Scientist: The target is a metal-dependent transcriptional regulator from Deferribacterales, and the binder is an antibody Fv.
Target sequence: MSNKLTMNMEDYLEAIFIILKDNPVARVTEIADRLGVKKSSVTNALKLLADKRLINYDRYSHITLTEEGEKYASEIYHKHTTLTKFLVEILCVDRKRAEENACRIEHVIDKDIFDKFERFLSFFMKNDKECLNVKEFINKEKNNK
Starting design, heavy chain then light: VH: EVQLVESGGGLVQPGGSLRLSCAASEFTLDEYKTSWVRQAPGKGLEWVSVIGKSGGTRYADSVKGRFTISRDNSKNTLYLQMNSLRAEDTGVYYCARTSDGGFDYWGQGTLVTVSS VL: DIQMTQSPSSLSASVGDRVTITCQASQDVYYHLNWYQQKPGKAPKLLIFDAHTNQTGVPSRFSASGSGTDFTFTISSLQPEDIATYYCHQSLFLPYTFGQGTRLEIK
How does this design sit on the target?

Colleague: Numbering runs sequentially along each chain; H: and L: mark binder residues, and residues without a prefix are the target's. No binding has been measured: structures and outcomes alike are computed. In the model, L:Leu92 and L:Phe93 rest on the target's Phe17, with L:Leu92 also touching Tyr77 and L:Phe93 touching Glu70 and Ser74. L:Tyr30 and L:Tyr31 both meet His78, L:Asp50 forms a salt bridge with Lys85, and L:His52 lies against Lys126. On the heavy side, H:Lys33 pairs with Asp22, H:Thr57 bonds to Asp22 backbone to backbone, and H:Arg58 contacts the stretch from Leu20 to Pro24.

Scientist: First step, in CDR-H1: in which direction does H:Lys33→Met push binding?

Colleague: Downward, and by a lot, in the prediction. The working design remains the starting one. H:Lys33 lies against Asp22 and forms a salt bridge with it, which uncharged Met cannot do. The variant has no reliably modelled pose, though, so the contacts don't explain why the drop is so large.

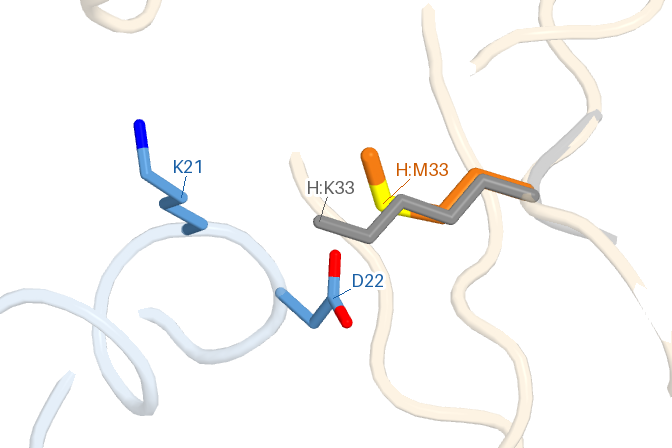
H:Lys33→Met laid onto the earlier design's pose, with the old side chain in gray, the new one in orange and the target's Lys21 and Asp22 in blue. Each close-up shows one of several predicted models, with close polar atoms joined by dashes; the discussion ignores those that don't recur across predictions.

Scientist: Next, in CDR-L3: how would L:Phe93→Ser change the interaction with the target?

Colleague: It is predicted to weaken it greatly, so this mutation is dropped. L:Phe93 covers Phe17, Glu70 and Ser74, and with Ser the model no longer places the interface with confidence. A likely reason is size: Ser is too small and polar to replace an aromatic ring beside Phe17.

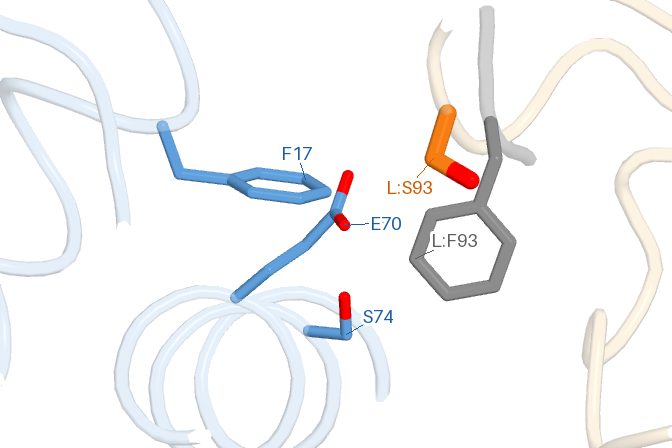
L:Phe93→Ser, with the target's Phe17, Glu70 and Ser74.

Scientist: Now two mutations together, L:Tyr30→Phe in CDR-L1 and L:His52→Tyr in CDR-L2. In the computational model, do they tighten or loosen the complex?

Colleague: They tighten it, and the pair enters the working design. L:Phe30 keeps its neighbors Ser74, Glu75 and His78. L:Tyr52 touches Ser122 and Met125 as well as Lys126, where L:His52 met only Lys126. The larger ring at 52 plausibly helps through that wider contact, but the two mutations were not tested apart.

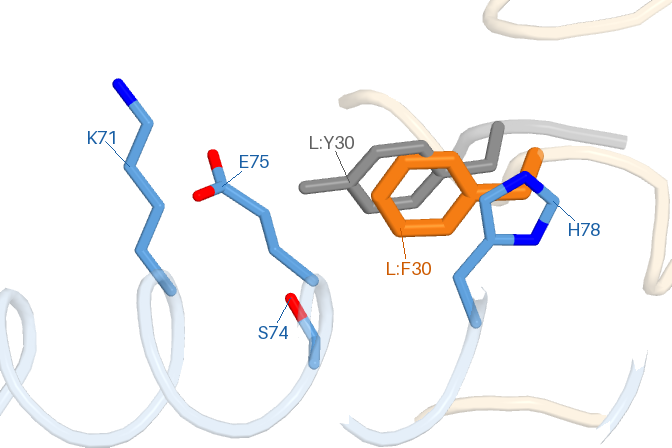
L:Tyr30→Phe, with the target's Lys71, Ser74, Glu75 and His78.

Scientist: What would you expect L:Tyr31→Gly with L:Leu94→Glu to do to the strength of binding, if anything?

Colleague: Probably weaken it severely; the working design is kept. L:Tyr31 touches His78, Thr81 and Thr82 and hydrogen-bonds to both threonines, while L:Leu94 lies on Lys21. Gly has no side chain to make such contacts. With no dependable pose for the double variant, the share of each mutation is unknown.

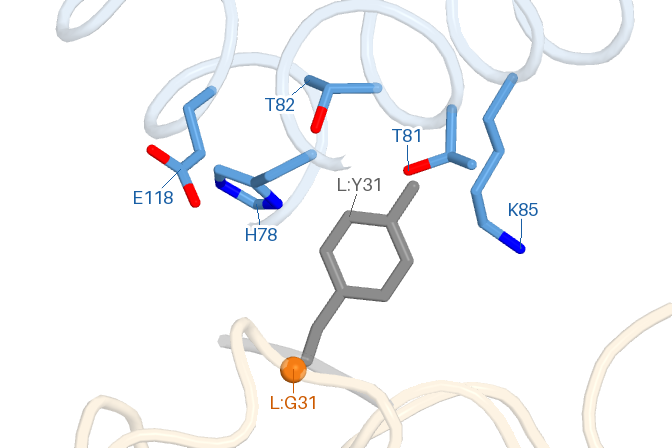
L:Tyr31→Gly laid onto the earlier design's pose, with the target's His78, Thr81, Thr82, Lys85 and Glu118.

Scientist: In which direction do H:Gly56→Arg, in CDR-H2, and L:His32→Val, in CDR-L1, push binding?

Colleague: Steeply downward, by prediction, and neither is carried forward. H:Gly56 only grazes Asp22 and Asn23, and L:His32 rests on Thr81. Arg is far bulkier than Gly and may not fit so close to the target, but again the modelled pose can't be trusted, and the mutations came together.

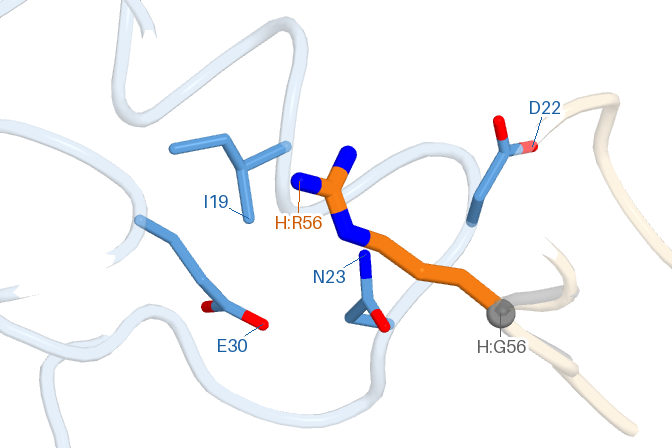
H:Gly56→Arg laid onto the earlier design's pose, with the target's Ile19, Asp22, Asn23 and Glu30.

Scientist: How would L:Val29→Ile, in CDR-L1, and L:Leu94→Ala, in CDR-L3, change the interaction?

Colleague: Together they are predicted to strengthen it, and both join the working design. Position 29 has no steady target contact before or after. L:Ala94 gives up the old contact with Lys21, while L:Tyr96 gains a hydrogen bond to the Lys21 backbone and L:Thr53 gains one to Lys85. H:Arg58 lets go of Asn23 and Pro24. Those new bonds may outweigh the losses, but neither mutation can be credited alone.

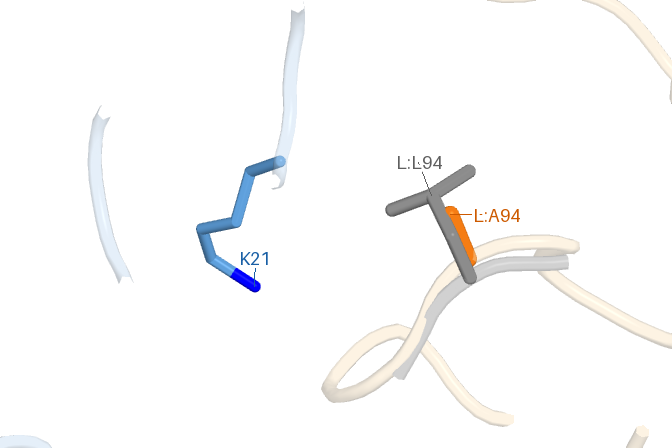
L:Leu94→Ala, with the target's Lys21.

Scientist: In the model, do H:Gly52→Arg, in CDR-H2, and L:Tyr96→Phe, in CDR-L3, tighten or loosen the complex?

Colleague: They loosen it badly, and the working design stands. H:Arg52 does gain contact with Asp22 and a salt bridge with Glu30. But L:Phe96, lacking the hydroxyl, loses the hydrogen bond to the Lys21 backbone, and L:Thr53 loses its contacts with Lys85 and Met125. The salt bridge between H:Asp100 and Arg95 goes too. The new charge pair evidently doesn't make up for whatever is lost.

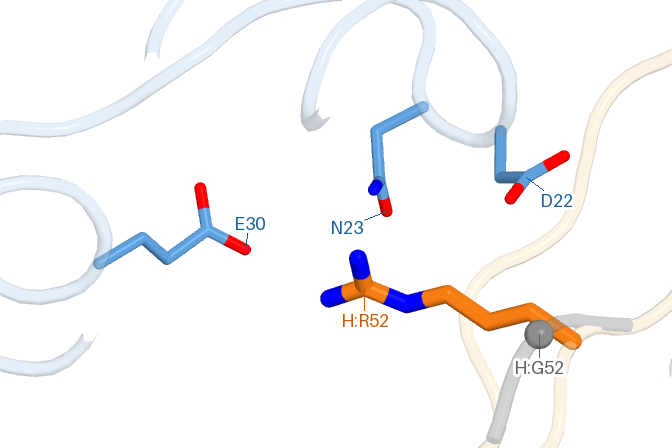
H:Gly52→Arg, with the target's Asp22, Asn23 and Glu30.

Scientist: What would you expect of L:Phe30→Gln combined with L:Leu92→Ile?

Colleague: Probably much weaker binding, so the working design is unchanged. L:Gln30 keeps His78 but loses Ser74 and Glu75. L:Ile92 keeps Phe17 and its backbone hydrogen bond to Lys21, yet loses Tyr77. H:Asp100 swaps its salt bridge from Arg95 to Lys21. Replacing an aromatic ring with a polar chain at 30 is a plausible part of the cost, though the pair can't be separated.

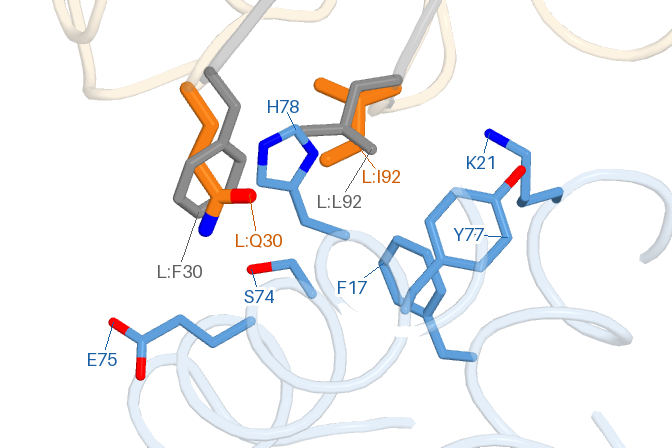
L:Phe30→Gln and L:Leu92→Ile, with the target's Phe17, Lys21, Ser74, Glu75, Tyr77 and His78.

Scientist: In which direction do L:Asp50→Trp and L:Leu92→Trp push binding?

Colleague: Far downward in the prediction; both are discarded. L:Trp92 holds Phe17, Tyr77 and the backbone bond to Lys21, and even adds Ser74. L:Trp50 lies on Lys85 but, being uncharged, cannot keep the salt bridge, which may account for some of the loss. Nearby, L:Phe30 loses Glu75, and L:Tyr52 loses Ser122 and Lys126.

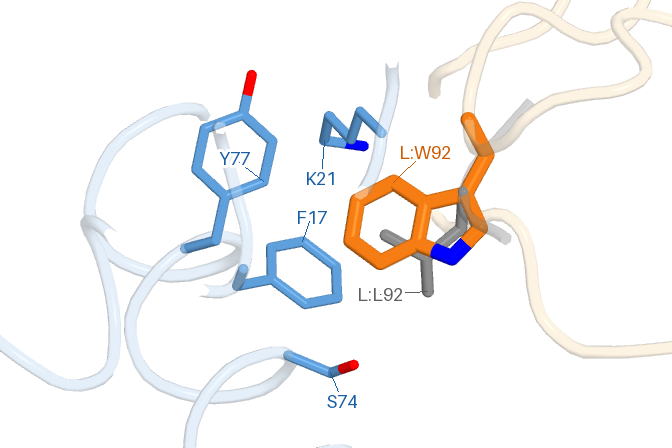
L:Leu92→Trp, with the target's Phe17, Lys21, Ser74 and Tyr77.

Scientist: How would L:Asn54→Phe, in CDR-L2, and L:Leu92→Tyr change the interaction?

Colleague: They are expected to weaken it heavily, leaving the working design in place. Position 54 has no steady target contact with either residue. L:Tyr92 keeps only the backbone hydrogen bond to Lys21, losing Phe17 and Tyr77, and L:Phe30 slips off Ser74 and Glu75. The lost contact with those two target rings probably matters, but L:Phe54 can't be cleared of blame.

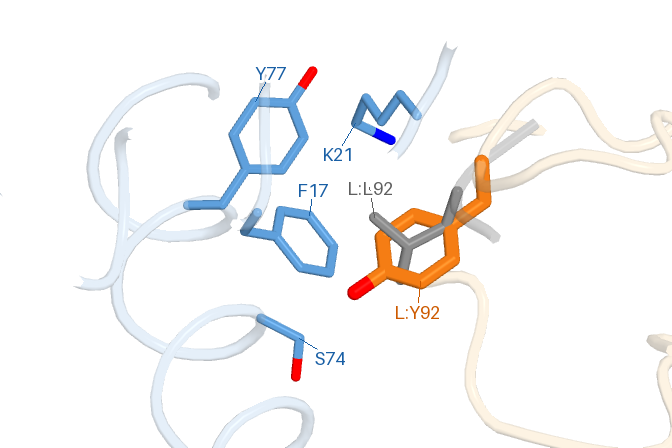
L:Leu92→Tyr, with the target's Phe17, Lys21, Ser74 and Tyr77.

Scientist: Now a single mutation: does L:Phe30→Lys tighten or loosen the modelled complex?

Colleague: It loosens it, clearly though less drastically than the previous step, and it is not kept. L:Lys30 forms a salt bridge with Glu75 and still touches His78, but contact with Ser74 is gone. As this mutation stands alone, the effect is its own: here the predicted charge pair seems worth less than the aromatic ring.

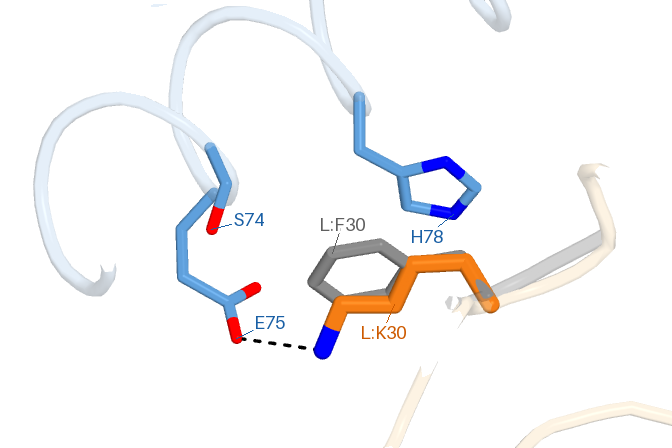
L:Phe30→Lys, with the target's Ser74, Glu75 and His78.

Scientist: What would you expect L:Tyr52→Leu with L:Ala94→Asn to do to the strength of binding?

Colleague: Probably nothing much, so the working design stays. L:Leu52 still covers Ser122 and Met125 but not Lys126. L:Asn94 gains a hydrogen bond to the Lys21 backbone just as L:Tyr96 loses its own, and the bridge from H:Asp100 to Arg95 disappears. Gains and losses may roughly cancel.

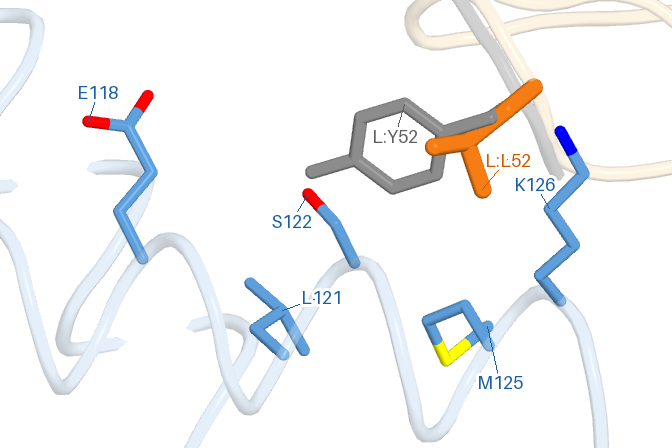
L:Tyr52→Leu, with the target's Glu118, Leu121, Ser122, Met125 and Lys126.

Scientist: In which direction do L:Tyr31→Asp and L:Phe93→Tyr push binding?

Colleague: Nowhere, by prediction; neither is adopted. L:Asp31 trades contacts with His78, Thr81 and Thr82 for a salt bridge with Lys85, but sits near the like-charged Glu118. L:Tyr93 keeps Phe17, Glu70 and Ser74 and adds a hydrogen bond to Ser74. Retaining an aromatic ring at 93 likely helps the design hold its level.

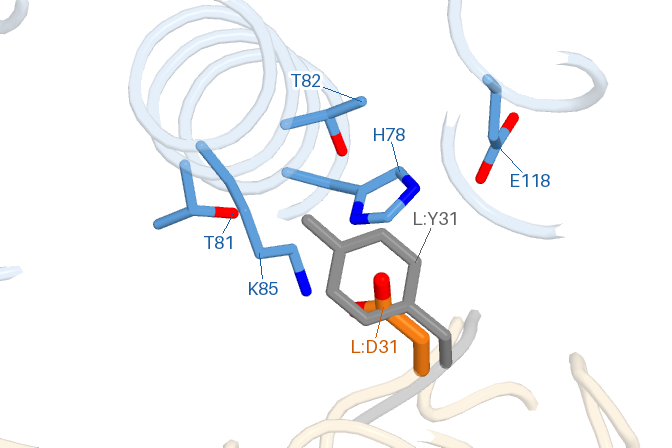
L:Tyr31→Asp, with the target's His78, Thr81, Thr82, Lys85 and Glu118.

Scientist: How would L:Tyr31→Asn and L:Asp50→Glu change the interaction?

Colleague: They likely wouldn't change it, and the working design is retained. L:Asn31 keeps His78 but loses both threonines. L:Glu50 preserves the salt bridge with Lys85 and lies against it as well, as expected when one acid replaces another. That may offset what position 31 gives up.

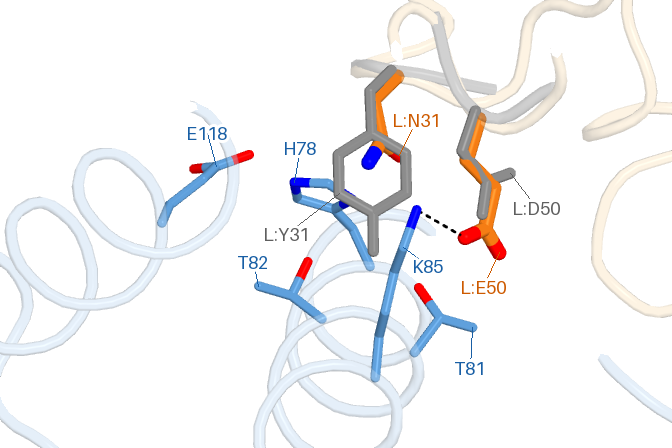
L:Tyr31→Asn and L:Asp50→Glu, with the target's His78, Thr81, Thr82, Lys85 and Glu118.

Scientist: In the model, do H:Arg58→Lys and L:Tyr52→Lys tighten or loosen the complex?

Colleague: They loosen it, and both are set aside. H:Lys58 keeps the hydrogen bond to the Leu20 backbone and the contact with Asp22. L:Lys52 is left with one hydrogen bond to Ser122, losing Met125 and Lys126. A positive charge near Lys126 is probably unwelcome, so position 52 is the likelier culprit, though not a proven one.

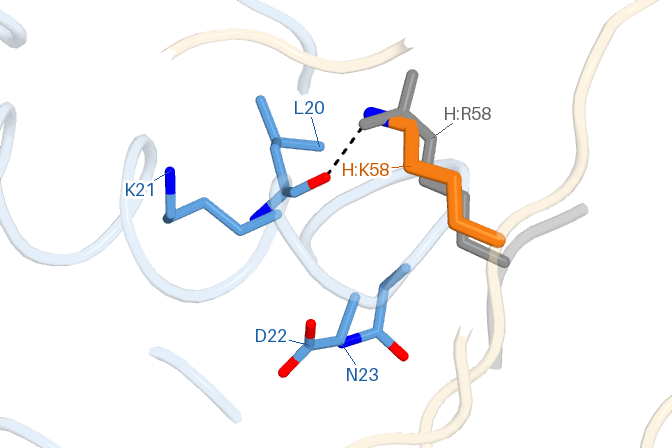
H:Arg58→Lys, with the target's Leu20, Lys21, Asp22 and Asn23.

Scientist: Back to CDR-H1. What would you expect H:Lys33→Pro to do to binding?

Colleague: Probably nothing, and the working design keeps its Lys. H:Pro33 has no steady target contact, so the salt bridge with Asp22 is lost, while H:Val50 moves into contact with Asp22. That sits awkwardly beside the large predicted loss with Met: a missing salt bridge alone can't explain both results.

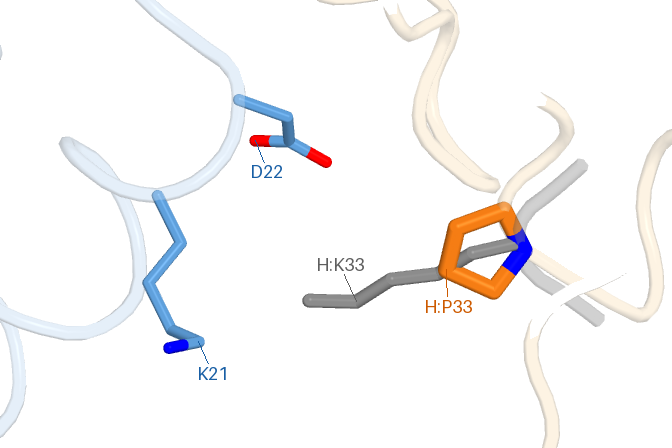
H:Lys33→Pro, with the target's Lys21 and Asp22.

Scientist: And in CDR-L3, in which direction does L:Ser91→His push binding?

Colleague: Upward, in the prediction, and the working design takes it in. L:His91 makes a hydrogen bond to Lys21 through its own backbone, where L:Ser91 barely reached that residue. H:Arg58 also gains Lys21 and Asn23, while L:Tyr31 loses a bond to Thr81 and L:Thr53 loses one to Lys85. The mutation is alone, so the gain is its own, perhaps through the firmer hold on Lys21; the contacts show no direct role for the His ring.

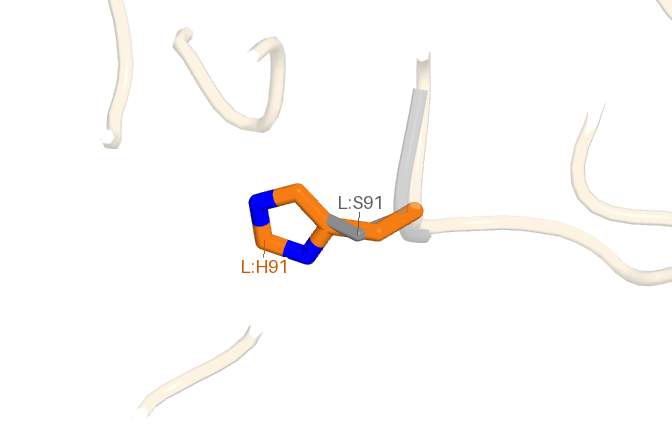
L:Ser91→His, with no target residue close enough to be drawn.

Scientist: Which design is the overall best, then?

Colleague: This last one, predicted to be far better than the start. It carries L:Val29→Ile, L:Tyr30→Phe, L:His52→Tyr, L:Ser91→His and L:Leu94→Ala, with the heavy chain untouched.
Final design, heavy chain then light: VH: EVQLVESGGGLVQPGGSLRLSCAASEFTLDEYKTSWVRQAPGKGLEWVSVIGKSGGTRYADSVKGRFTISRDNSKNTLYLQMNSLRAEDTGVYYCARTSDGGFDYWGQGTLVTVSS VL: DIQMTQSPSSLSASVGDRVTITCQASQDIFYHLNWYQQKPGKAPKLLIFDAYTNQTGVPSRFSASGSGTDFTFTISSLQPEDIATYYCHQHLFAPYTFGQGTRLEIK

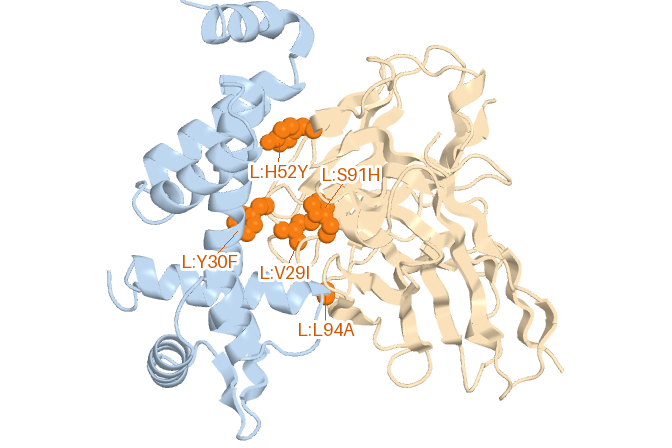
The whole final complex, with the target in pale blue, the binder in pale orange and the side chains that differ from the start as orange spheres.

Scientist: What does this target want from a binder?

Colleague: The predictions favor a light chain that carries most of the interface. At L:30, an aromatic ring suits Ser74, Glu75 and His78; Lys alone is worse, and Gln fares badly in company. At L:93, keep an aromatic ring on Phe17: Ser is very costly, while Tyr holds level alongside another mutation. At L:92, keep Leu against Phe17 and Tyr77, since Ile, Trp and Tyr all appear in much weaker designs, each with a partner mutation.

At L:50, an acid suits Lys85: Glu is tolerated, while Trp belongs to a failed pair. At L:52, Tyr or Leu over Ser122 and Met125 looks better than Lys. L:31 seems flexible, since Asp and Asn hold level in pairs, though Gly is risky. At L:94, small Ala serves well and Asn is tolerable, while Glu appears only in a poor pair. His at L:91 is favored on its own evidence.

On the heavy side, H:Arg58 and H:Thr57 hold the stretch around Asp22. H:Lys33 is best left alone, though its salt bridge isn't clearly essential. Avoid Arg at H:52 or H:56: both occur in far weaker pairs, even where a new salt bridge forms. More broadly, an added charge pair is no substitute for well-placed aromatic and greasy contacts.